Reshaping an antibody against the RelE toxin

A phenylalanine sits near the start of a helix on the mRNA interferase RelE from Chlamydiota, forming a small greasy patch with a valine and two prolines. Farther along, the helix turns polar, and charged residues lie on the strands and loops nearby. This mixed surface is the target for an antibody Fv, made of a VH and a VL chain.

The target sequence: MTKKYKIEFNKKCLKDLKKIPPVFRNQIQEKVGQLAGNPRLEGFKKLQGSKKIPLYRVRCGDYRIVYVVNDDVLLILILEIGHRSTIYRNF

The starting Fv: VH: EVQLQQSGAELVKPGASVKISCKASGYTLTAFIMNWVKQSRGKSLEWIGYIGSYSGKTNYNQRFKGKATLTVDKSSSTAYIQLNSLTSEDSAVYYCARLDLSGDRIREYWGQGTSVTVSS VL: DIVMTQTTSSLSASLGDRVTISCRASQDVKEYLNWYQQKPDGTVKLLLYYTSRLESGVPSRFSGSGSGTDYSLTISNLEPEDIATYYCQQLLGLPLTFGGGTKLEIK

Computed backbone of the complex, before any changes:
Amino acid sequence: MTKKYKIEFNKKCLKDLKKIPPVFRNQIQEKVGQLAGNPRLEGFKKLQGSKKIPLYRVRCGDYRIVYVVNDDVLLILILEIGHRSTIYRNF
Amino acid sequence: EVQLQQSGAELVKPGASVKISCKASGYTLTAFIMNWVKQSRGKSLEWIGYIGSYSGKTNYNQRFKGKATLTVDKSSSTAYIQLNSLTSEDSAVYYCARLDLSGDRIREYWGQGTSVTVSS
Amino acid sequence: DIVMTQTTSSLSASLGDRVTISCRASQDVKEYLNWYQQKPDGTVKLLLYYTSRLESGVPSRFSGSGSGTDYSLTISNLEPEDIATYYCQQLLGLPLTFGGGTKLEIK
């Protein structure tokens, strides 16, 4: 049985998406759609330091997508999207 | 590893329509962006547009609005381009180019091309 | 539309040569630039993306450079399988646009 997660974006992510060139924005949106069927896609990374809810990261070309997964309510919250050259250097 | 198979060559009369398919071999459903590209004999590559497999969202080159219609069948990982009201100017090879969004690395795959010949 | 120009439409070189193919954009494309190879049989594949990054399976004798409006593809140690037409493509803006192509022949 295939689970389907609801995708939510924080407000910062929506603002950041507007700065991304259209072709890459569309790629990111399709990748995020893929997460709805599988929040732990090939190449995902669980980020260190989360105490309450684990942080995850997937790649989309030179862009990174940081999100949290709540398996109890089938929810994915997209926290951050950015180019590898400008996003979260501490990861 | 991923192979894209396009439907066969088309010989059609002016005014007709044609629909070209582009299907990935051997894999289950995954998110992708499908680009379509036209190449007239002896000429450069010309971008027609793309479609997202999840959203069905399209972006068209203005030069092909009204000429081309892009669709996807997400369940079969098959993308289509329909060309309407064909003229001799539409005679070309049409390529699909799939950007596969699976895994940690994006890969781009091209179909073999589909020749469309419009003759009276 | 962002116009991509490859002023050299055809180029001949000898096996083992180093060749450079130029591509100029009508505006800064911020290194969002791909290179494609089209073999004589019509087969197309991506060689380089984001100016200088090699696609999987592409030999290291292919390299790319550039910034702003000026970009180049370099093929070192030319081999017979490199007979092809090479296209640049910008990905900064829609519509996506290709250069006119540079046909490489071995003499």

Every complex here is a computed model, and every binding outcome is a prediction drawn from such models, with nothing measured. Numbering runs sequentially along each chain and follows no antibody scheme. Binder residues are marked VH or VL, and the rest belong to RelE. Each design is made from the incumbent, the best so far, which at first is the starting Fv.

What does D to N at position 104 of VH do? The aspartate, in CDR-H3, only grazes target G43 and R59. Predicted affinity holds about level, and the incumbent stays. The asparagine hydrogen bonds to R59 and, through its backbone, to R84. Those bonds may simply offset the loss of a negative charge near these arginines.

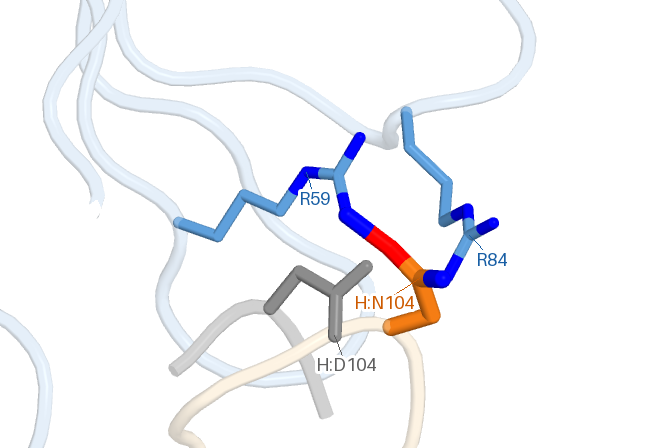
D to N at VH position 104 beside target R59 and R84, with the old side chain gray, the new one orange and target residues blue. Throughout, dashed lines are the polar contacts of just the one model drawn; the text counts only contacts that most of the models share.

How about K to H at position 57 of VH? This CDR-H2 lysine brushes target N26 and Q29. The design is heavily disfavored by the calculation, which finds no reliable placement for it. Such light contacts do not explain the loss, though the lysine's length or charge may matter.

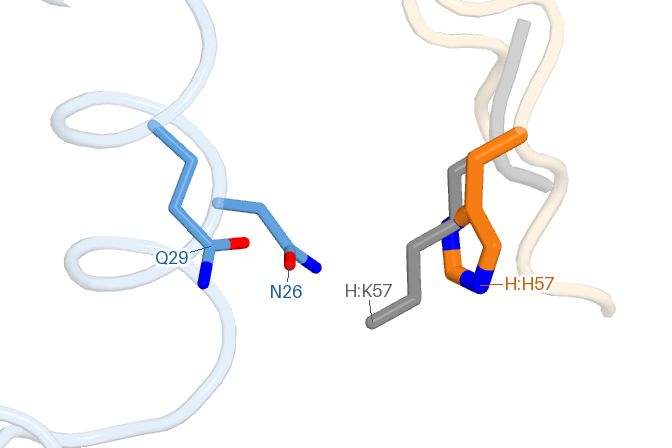
K to H at VH position 57, with target N26 and Q29.

What follows from F to Y at position 32 and N to S at position 59, both in VH? The CDR-H1 phenylalanine has no lasting contact with RelE, and the CDR-H2 asparagine just reaches N26. Predicted affinity falls sharply, and the modeled complex becomes uncertain. The contacts offer no clear cause, and neither change can be blamed alone.

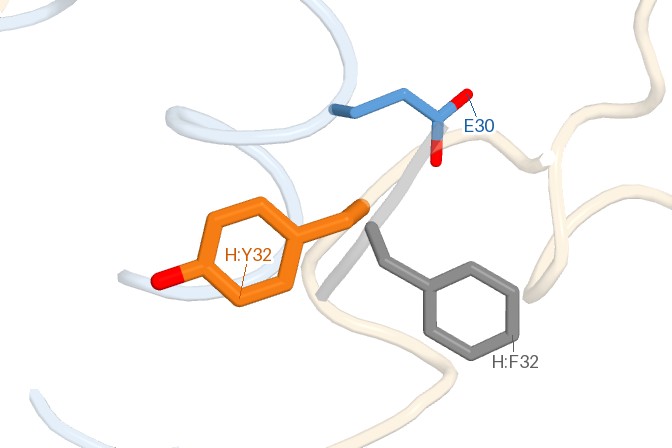
F to Y at VH position 32, with target E30.

What if VH takes I to R at position 33 and Y to S at position 54? The CDR-H1 isoleucine rests against target Q27 and E30. The CDR-H2 tyrosine covers G33 and bonds to E30 through its backbone. The pair badly underperforms in silico, with no dependable pose. Crowding a charge into a packed spot could be costly, as could stripping the ring away from G33.

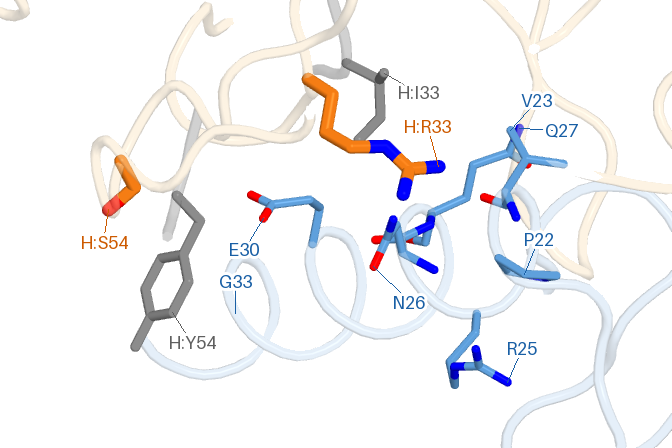
I to R at VH position 33 and Y to S at VH position 54, with target residues including Q27, E30 and G33.

How does Y to T at position 54 of VH fare alongside L to I at position 91 of VL? The tyrosine lies over target G33, while the CDR-L3 leucine touches F24, the phenylalanine of the greasy patch. Predicted affinity drops steeply, and no convincing complex emerges. Both replacements branch close to the backbone and may fail to fill the spaces left behind.

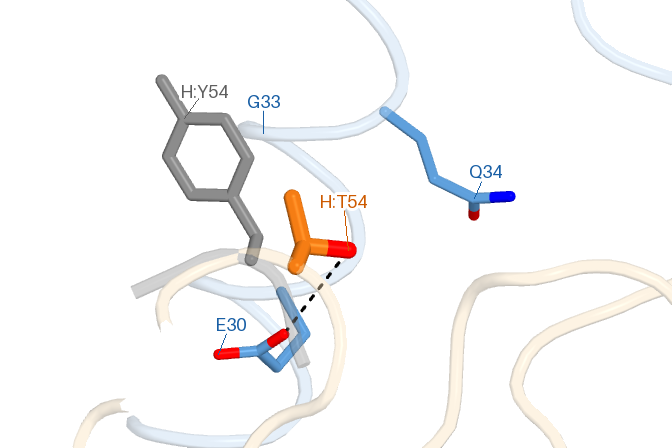
Y to T at VH position 54, with target E30, G33 and Q34.

What comes of L to K at position 99 of VH? This CDR-H3 leucine leans on target Q27. The calculation rates the two about equally, so the leucine stays. The lysine hardly meets Q27, which suggests that the leucine's packing there contributes little.

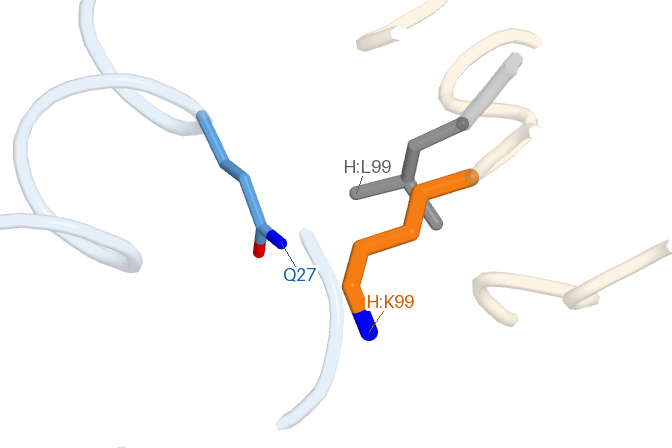
L to K at VH position 99, with target Q27.

What about S to R at position 55 and N to Y at position 59, both in VH's second loop? The serine hydrogen bonds to target E30 through both side chain and backbone, and the asparagine skims N26. This design underperforms in silico. The arginine keeps the backbone bond, lies along Q29 and E30 and forms a salt bridge with E30, while the tyrosine finds no stable contact. An exposed salt bridge may not repay the loss of a compact hydrogen bond, or the tyrosine may be at fault.

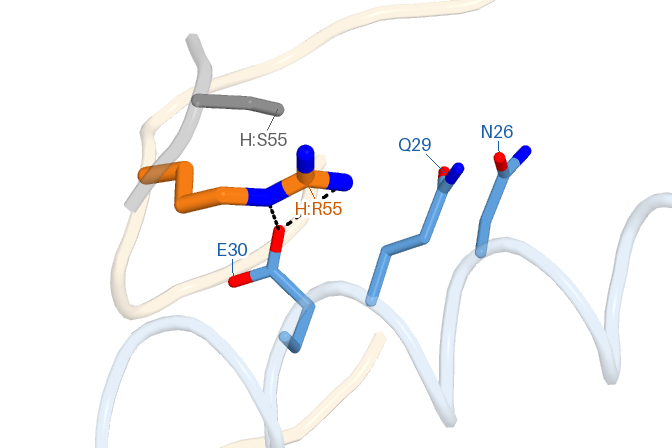
S to R at VH position 55, with target N26, Q29 and E30.

What happens with R to Q at position 53 of VL? The CDR-L2 arginine forms a salt bridge with target D62 but also sits near the like charge of R84. The change is strongly disfavored by the calculation, leaving the Fv without a trustworthy position. The attraction to D62 probably outweighs any repulsion from R84.

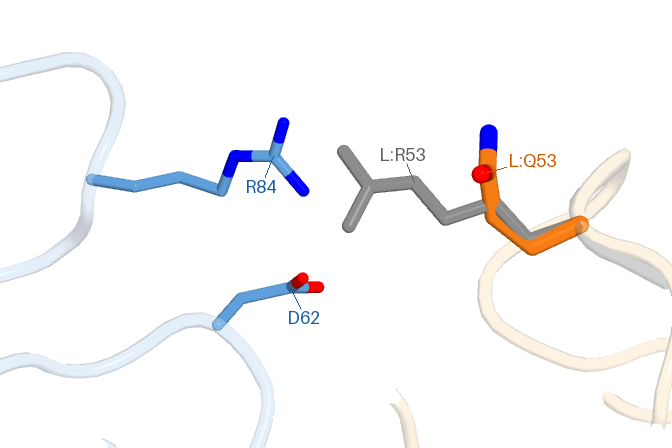
R to Q at VL position 53, with target D62 and R84.

Where do Y to N at position 54 of VH and L to Y at position 91 of VL lead? The old side chains pack against target G33 and F24, respectively. Predicted affinity falls a long way, and the binding geometry is unresolved. Asparagine may be too small to cover G33, or tyrosine too bulky beside F24.

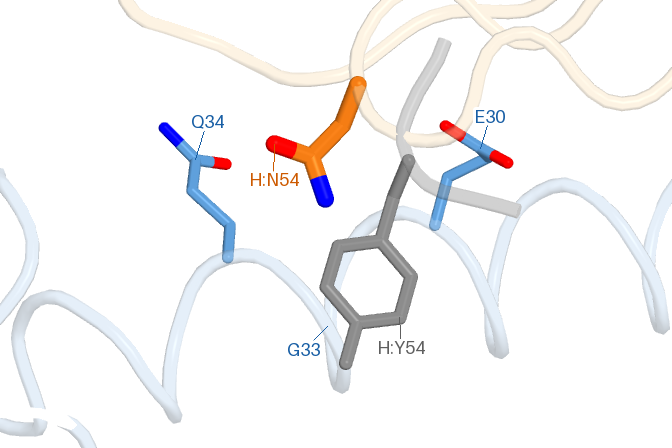
Y to N at VH position 54, with target E30, G33 and Q34.

What does L to Q at position 99 of VH bring? The leucine offers target Q27 only nonpolar contact. Predicted affinity rises, and this design becomes the incumbent. The glutamine hydrogen bonds to Q27, and VH D104 gains a backbone-to-backbone bond with G61. An amide can both donate and accept hydrogen bonds, which likely suits Q27 better than either leucine or lysine does.

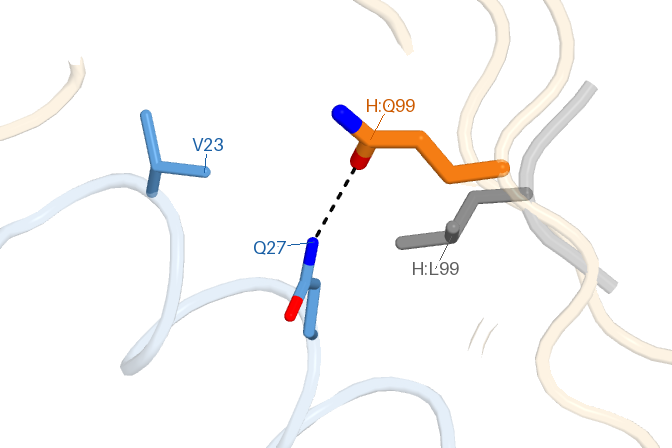
L to Q at VH position 99, with target V23 and Q27.

How does A to P at position 31 of VH play out? The CDR-H1 alanine sits against target Q34. The calculation disfavors the change, and it is set aside. Proline touches the same residue, so the contacts do not account for the decline, although its rigid ring might fit poorly with the loop's present neighbors.

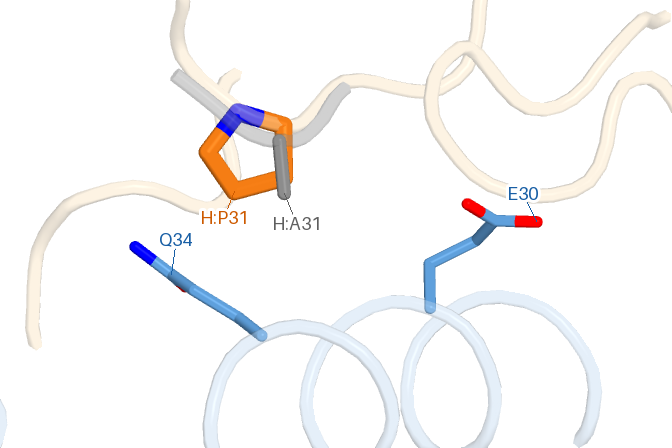
A to P at VH position 31, with target E30 and Q34.

What if VH takes A to P at position 31, I to L at position 33 and D to E at position 100, while VL takes G to D at position 93? The alanine touches target Q34, and the isoleucine now meets N26, Q27 and E30. The CDR-H3 aspartate and CDR-L3 glycine have no regular partner on RelE. The combination outperforms the incumbent in silico, and all four changes carry forward.

VH P31 spreads across E30, K31 and Q34, while VH L33 lies against V23, N26 and Q27. VH E100 and VL D93 only graze Q27 and P22, respectively. New hydrogen bonds join the VH L29 backbone to Q34, the VH S53 backbone to E30, and VH N59 to N26. In exchange, VH L101 and VH D104 lose their backbone bonds to K31 and G61, and VH I106 leaves C60. Since proline alone is disfavored, its fit seems to depend on its company, perhaps because the leucine frees room near E30. No single change can take the credit.

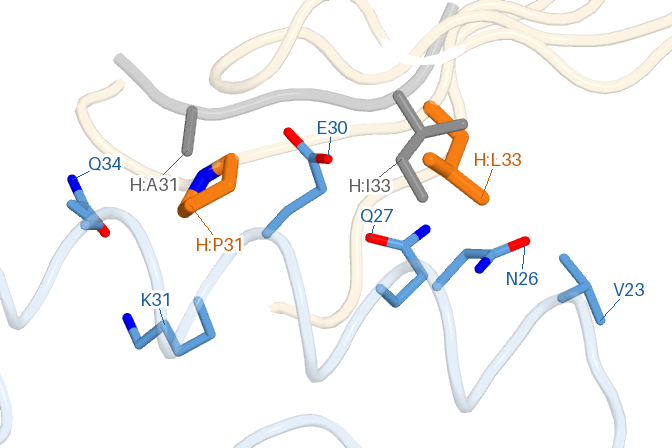
I to L at VH position 33 and A to P at VH position 31, with target V23, N26, Q27, E30, K31 and Q34.

What is the effect of S to G at position 53 of VH? This CDR-H2 serine bonds to target E30 through its backbone. Predicted affinity is essentially unchanged, and the serine is kept. Glycine makes the same bond, so the side chain appears to add little.

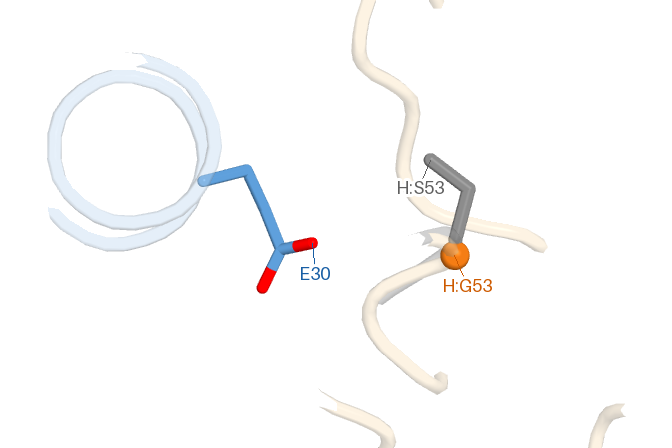
S to G at VH position 53, with target E30.

How do Y to L at position 50 and Q to E at position 99 work together in VH? The CDR-H2 tyrosine packs against target V23 and N26 and hydrogen bonds to N26. The glutamine holds Q27 by side chain and backbone. The design underperforms by a wide margin in silico, with no credible docking. Leucine lacks the ring and hydroxyl, and a charged glutamate side chain cannot donate a hydrogen bond, so either could be responsible.

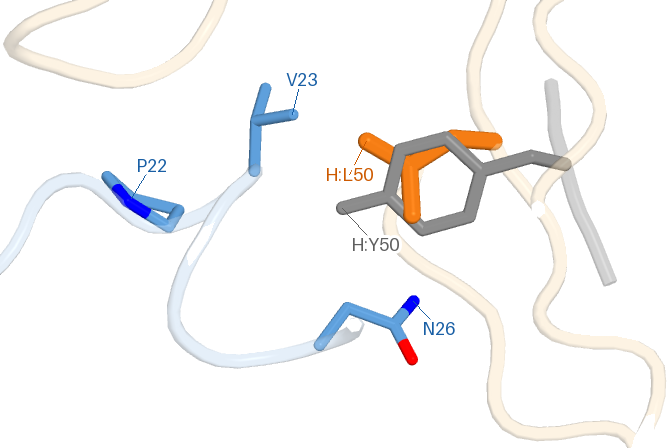
Y to L at VH position 50, with target P22, V23 and N26.

What about K to R at position 57 of VH? The lysine still makes only glancing contact with target N26 and Q29. The calculation shows no real preference, and the incumbent stands. Arginine adds a hydrogen bond to Q29 without evident benefit. Taken with the histidine result, this suggests that a long, positive side chain suits the position.

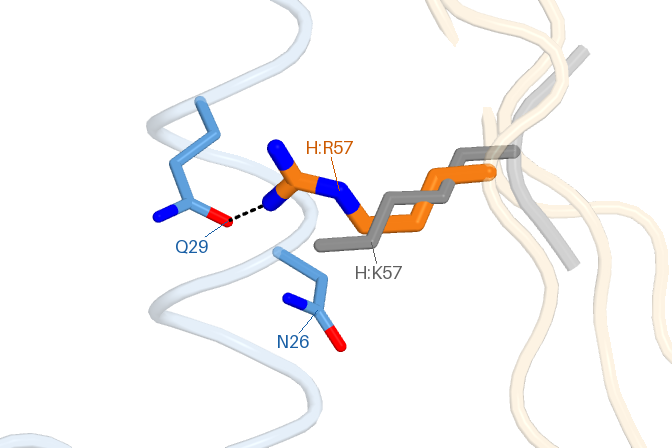
K to R at VH position 57, with target N26 and Q29.

What results from Y to R at both positions 50 and 54 of VH? The first tyrosine engages target V23 and N26. The second now packs against G33 and Q34, bonds to the G33 backbone and keeps its own backbone bond to E30. Predicted affinity plunges, and the model cannot place the Fv with confidence. Flexible, charged arginines are probably poor substitutes for flat rings against this helix.

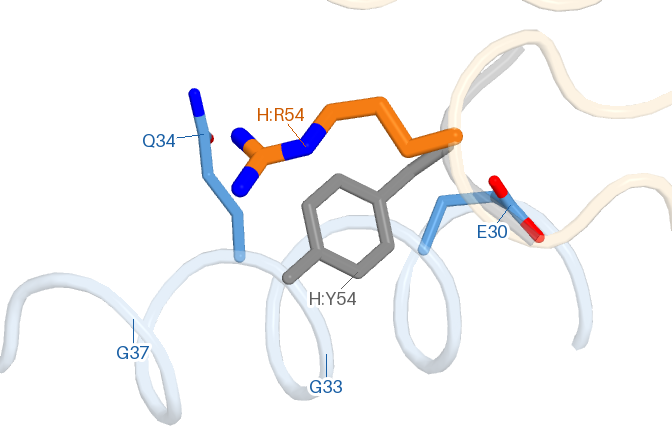
Y to R at VH position 54, with target E30, G33, Q34 and G37.

How does P to R at position 31 of VH turn out? The proline nestles against target E30, K31 and Q34. The change is sharply disfavored by the calculation. Arginine retains only Q34, the backbone bonds from VH L29 and VH S53 disappear, and VH L33 leaves V23. VH Y50 gains bonds to the backbones of P22 and V23, and VH L101 reaches E30, apparently without making up the difference. In this setting, proline seems to help seat the surrounding loops.

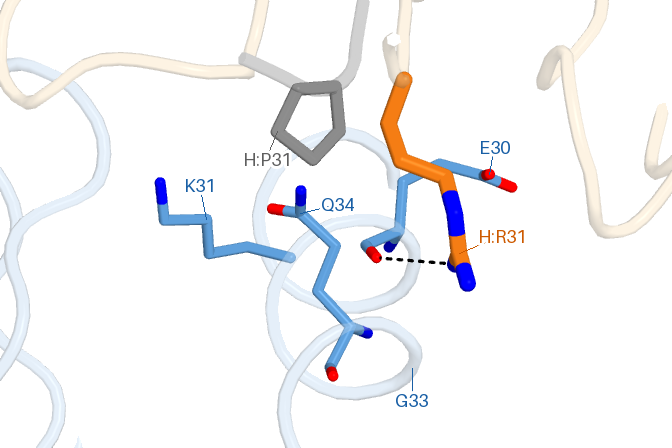
P to R at VH position 31, with target E30, K31, G33 and Q34.

What do L to S at position 29 and I to L at position 106 do in VH? The CDR-H1 leucine bonds to target Q34 through its backbone, and the CDR-H3 isoleucine rests on F24. Predicted affinity rises, and the pair is kept in a new incumbent. Both replacements make the same contacts as before, leaving the gain unexplained. A subtle adjustment of loop shape or packing is possible.

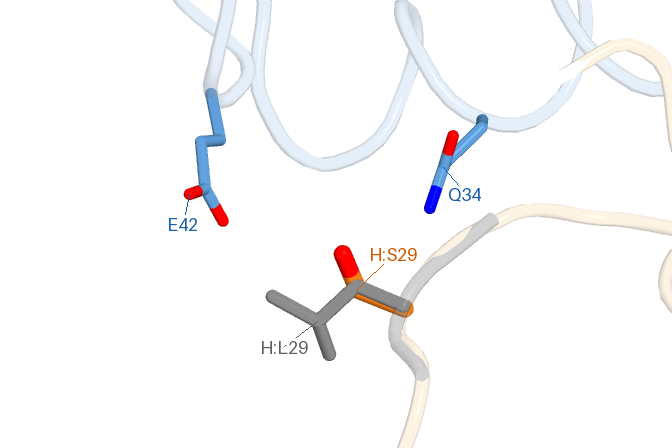
L to S at VH position 29, with target Q34 and E42.

That design is the best overall and far outperforms the starting Fv in silico. It carries S29, P31, L33, Q99, E100 and L106 in VH, and D93 in VL.

The final Fv: VH: EVQLQQSGAELVKPGASVKISCKASGYTSTPFLMNWVKQSRGKSLEWIGYIGSYSGKTNYNQRFKGKATLTVDKSSSTAYIQLNSLTSEDSAVYYCARQELSGDRLREYWGQGTSVTVSS VL: DIVMTQTTSSLSASLGDRVTISCRASQDVKEYLNWYQQKPDGTVKLLLYYTSRLESGVPSRFSGSGSGTDYSLTISNLEPEDIATYYCQQLLDLPLTFGGGTKLEIK

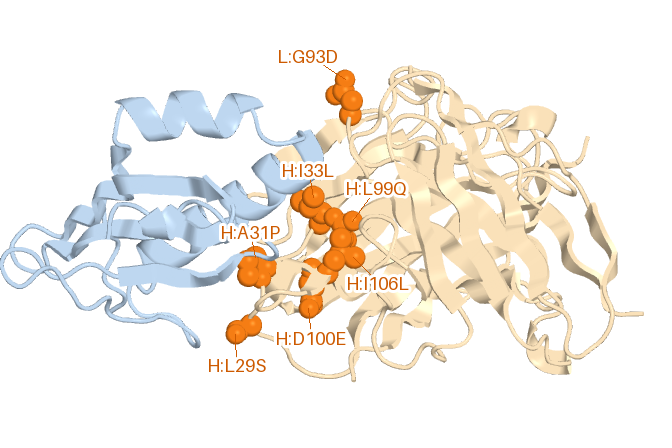
The whole final complex, with RelE pale blue, the Fv pale orange and the side chains that differ from the start as orange spheres.

What does RelE want from a binder? Over its patch from P21 to F24, the predictions favor nonpolar cover, supplied by leucines at VL positions 91, 94 and 96 and VH positions 33 and 106, along with VL Y32. Along the polar helix, they favor neutral hydrogen bonding partners: VH Q99 for Q27, VH Y50 and VH N59 for N26, and VH S55 and the neighboring backbone for E30. VH Y54 lays a ring over G33, and VH P31 fits near Q34, though only with its accompanying changes. At the charged edge, the final model pairs VL R53 with D62, and VH D104 with R59, R64 and R84.

The predictions argue against neutralizing VL R53, or placing histidine at VH position 57 or arginine at VH position 31. They also disfavor every design that replaces VH Y50 or VH Y54, although neither is ever changed alone. An extra hydrogen bond or salt bridge does not by itself ensure higher predicted affinity, so each side chain is best judged together with its neighbors.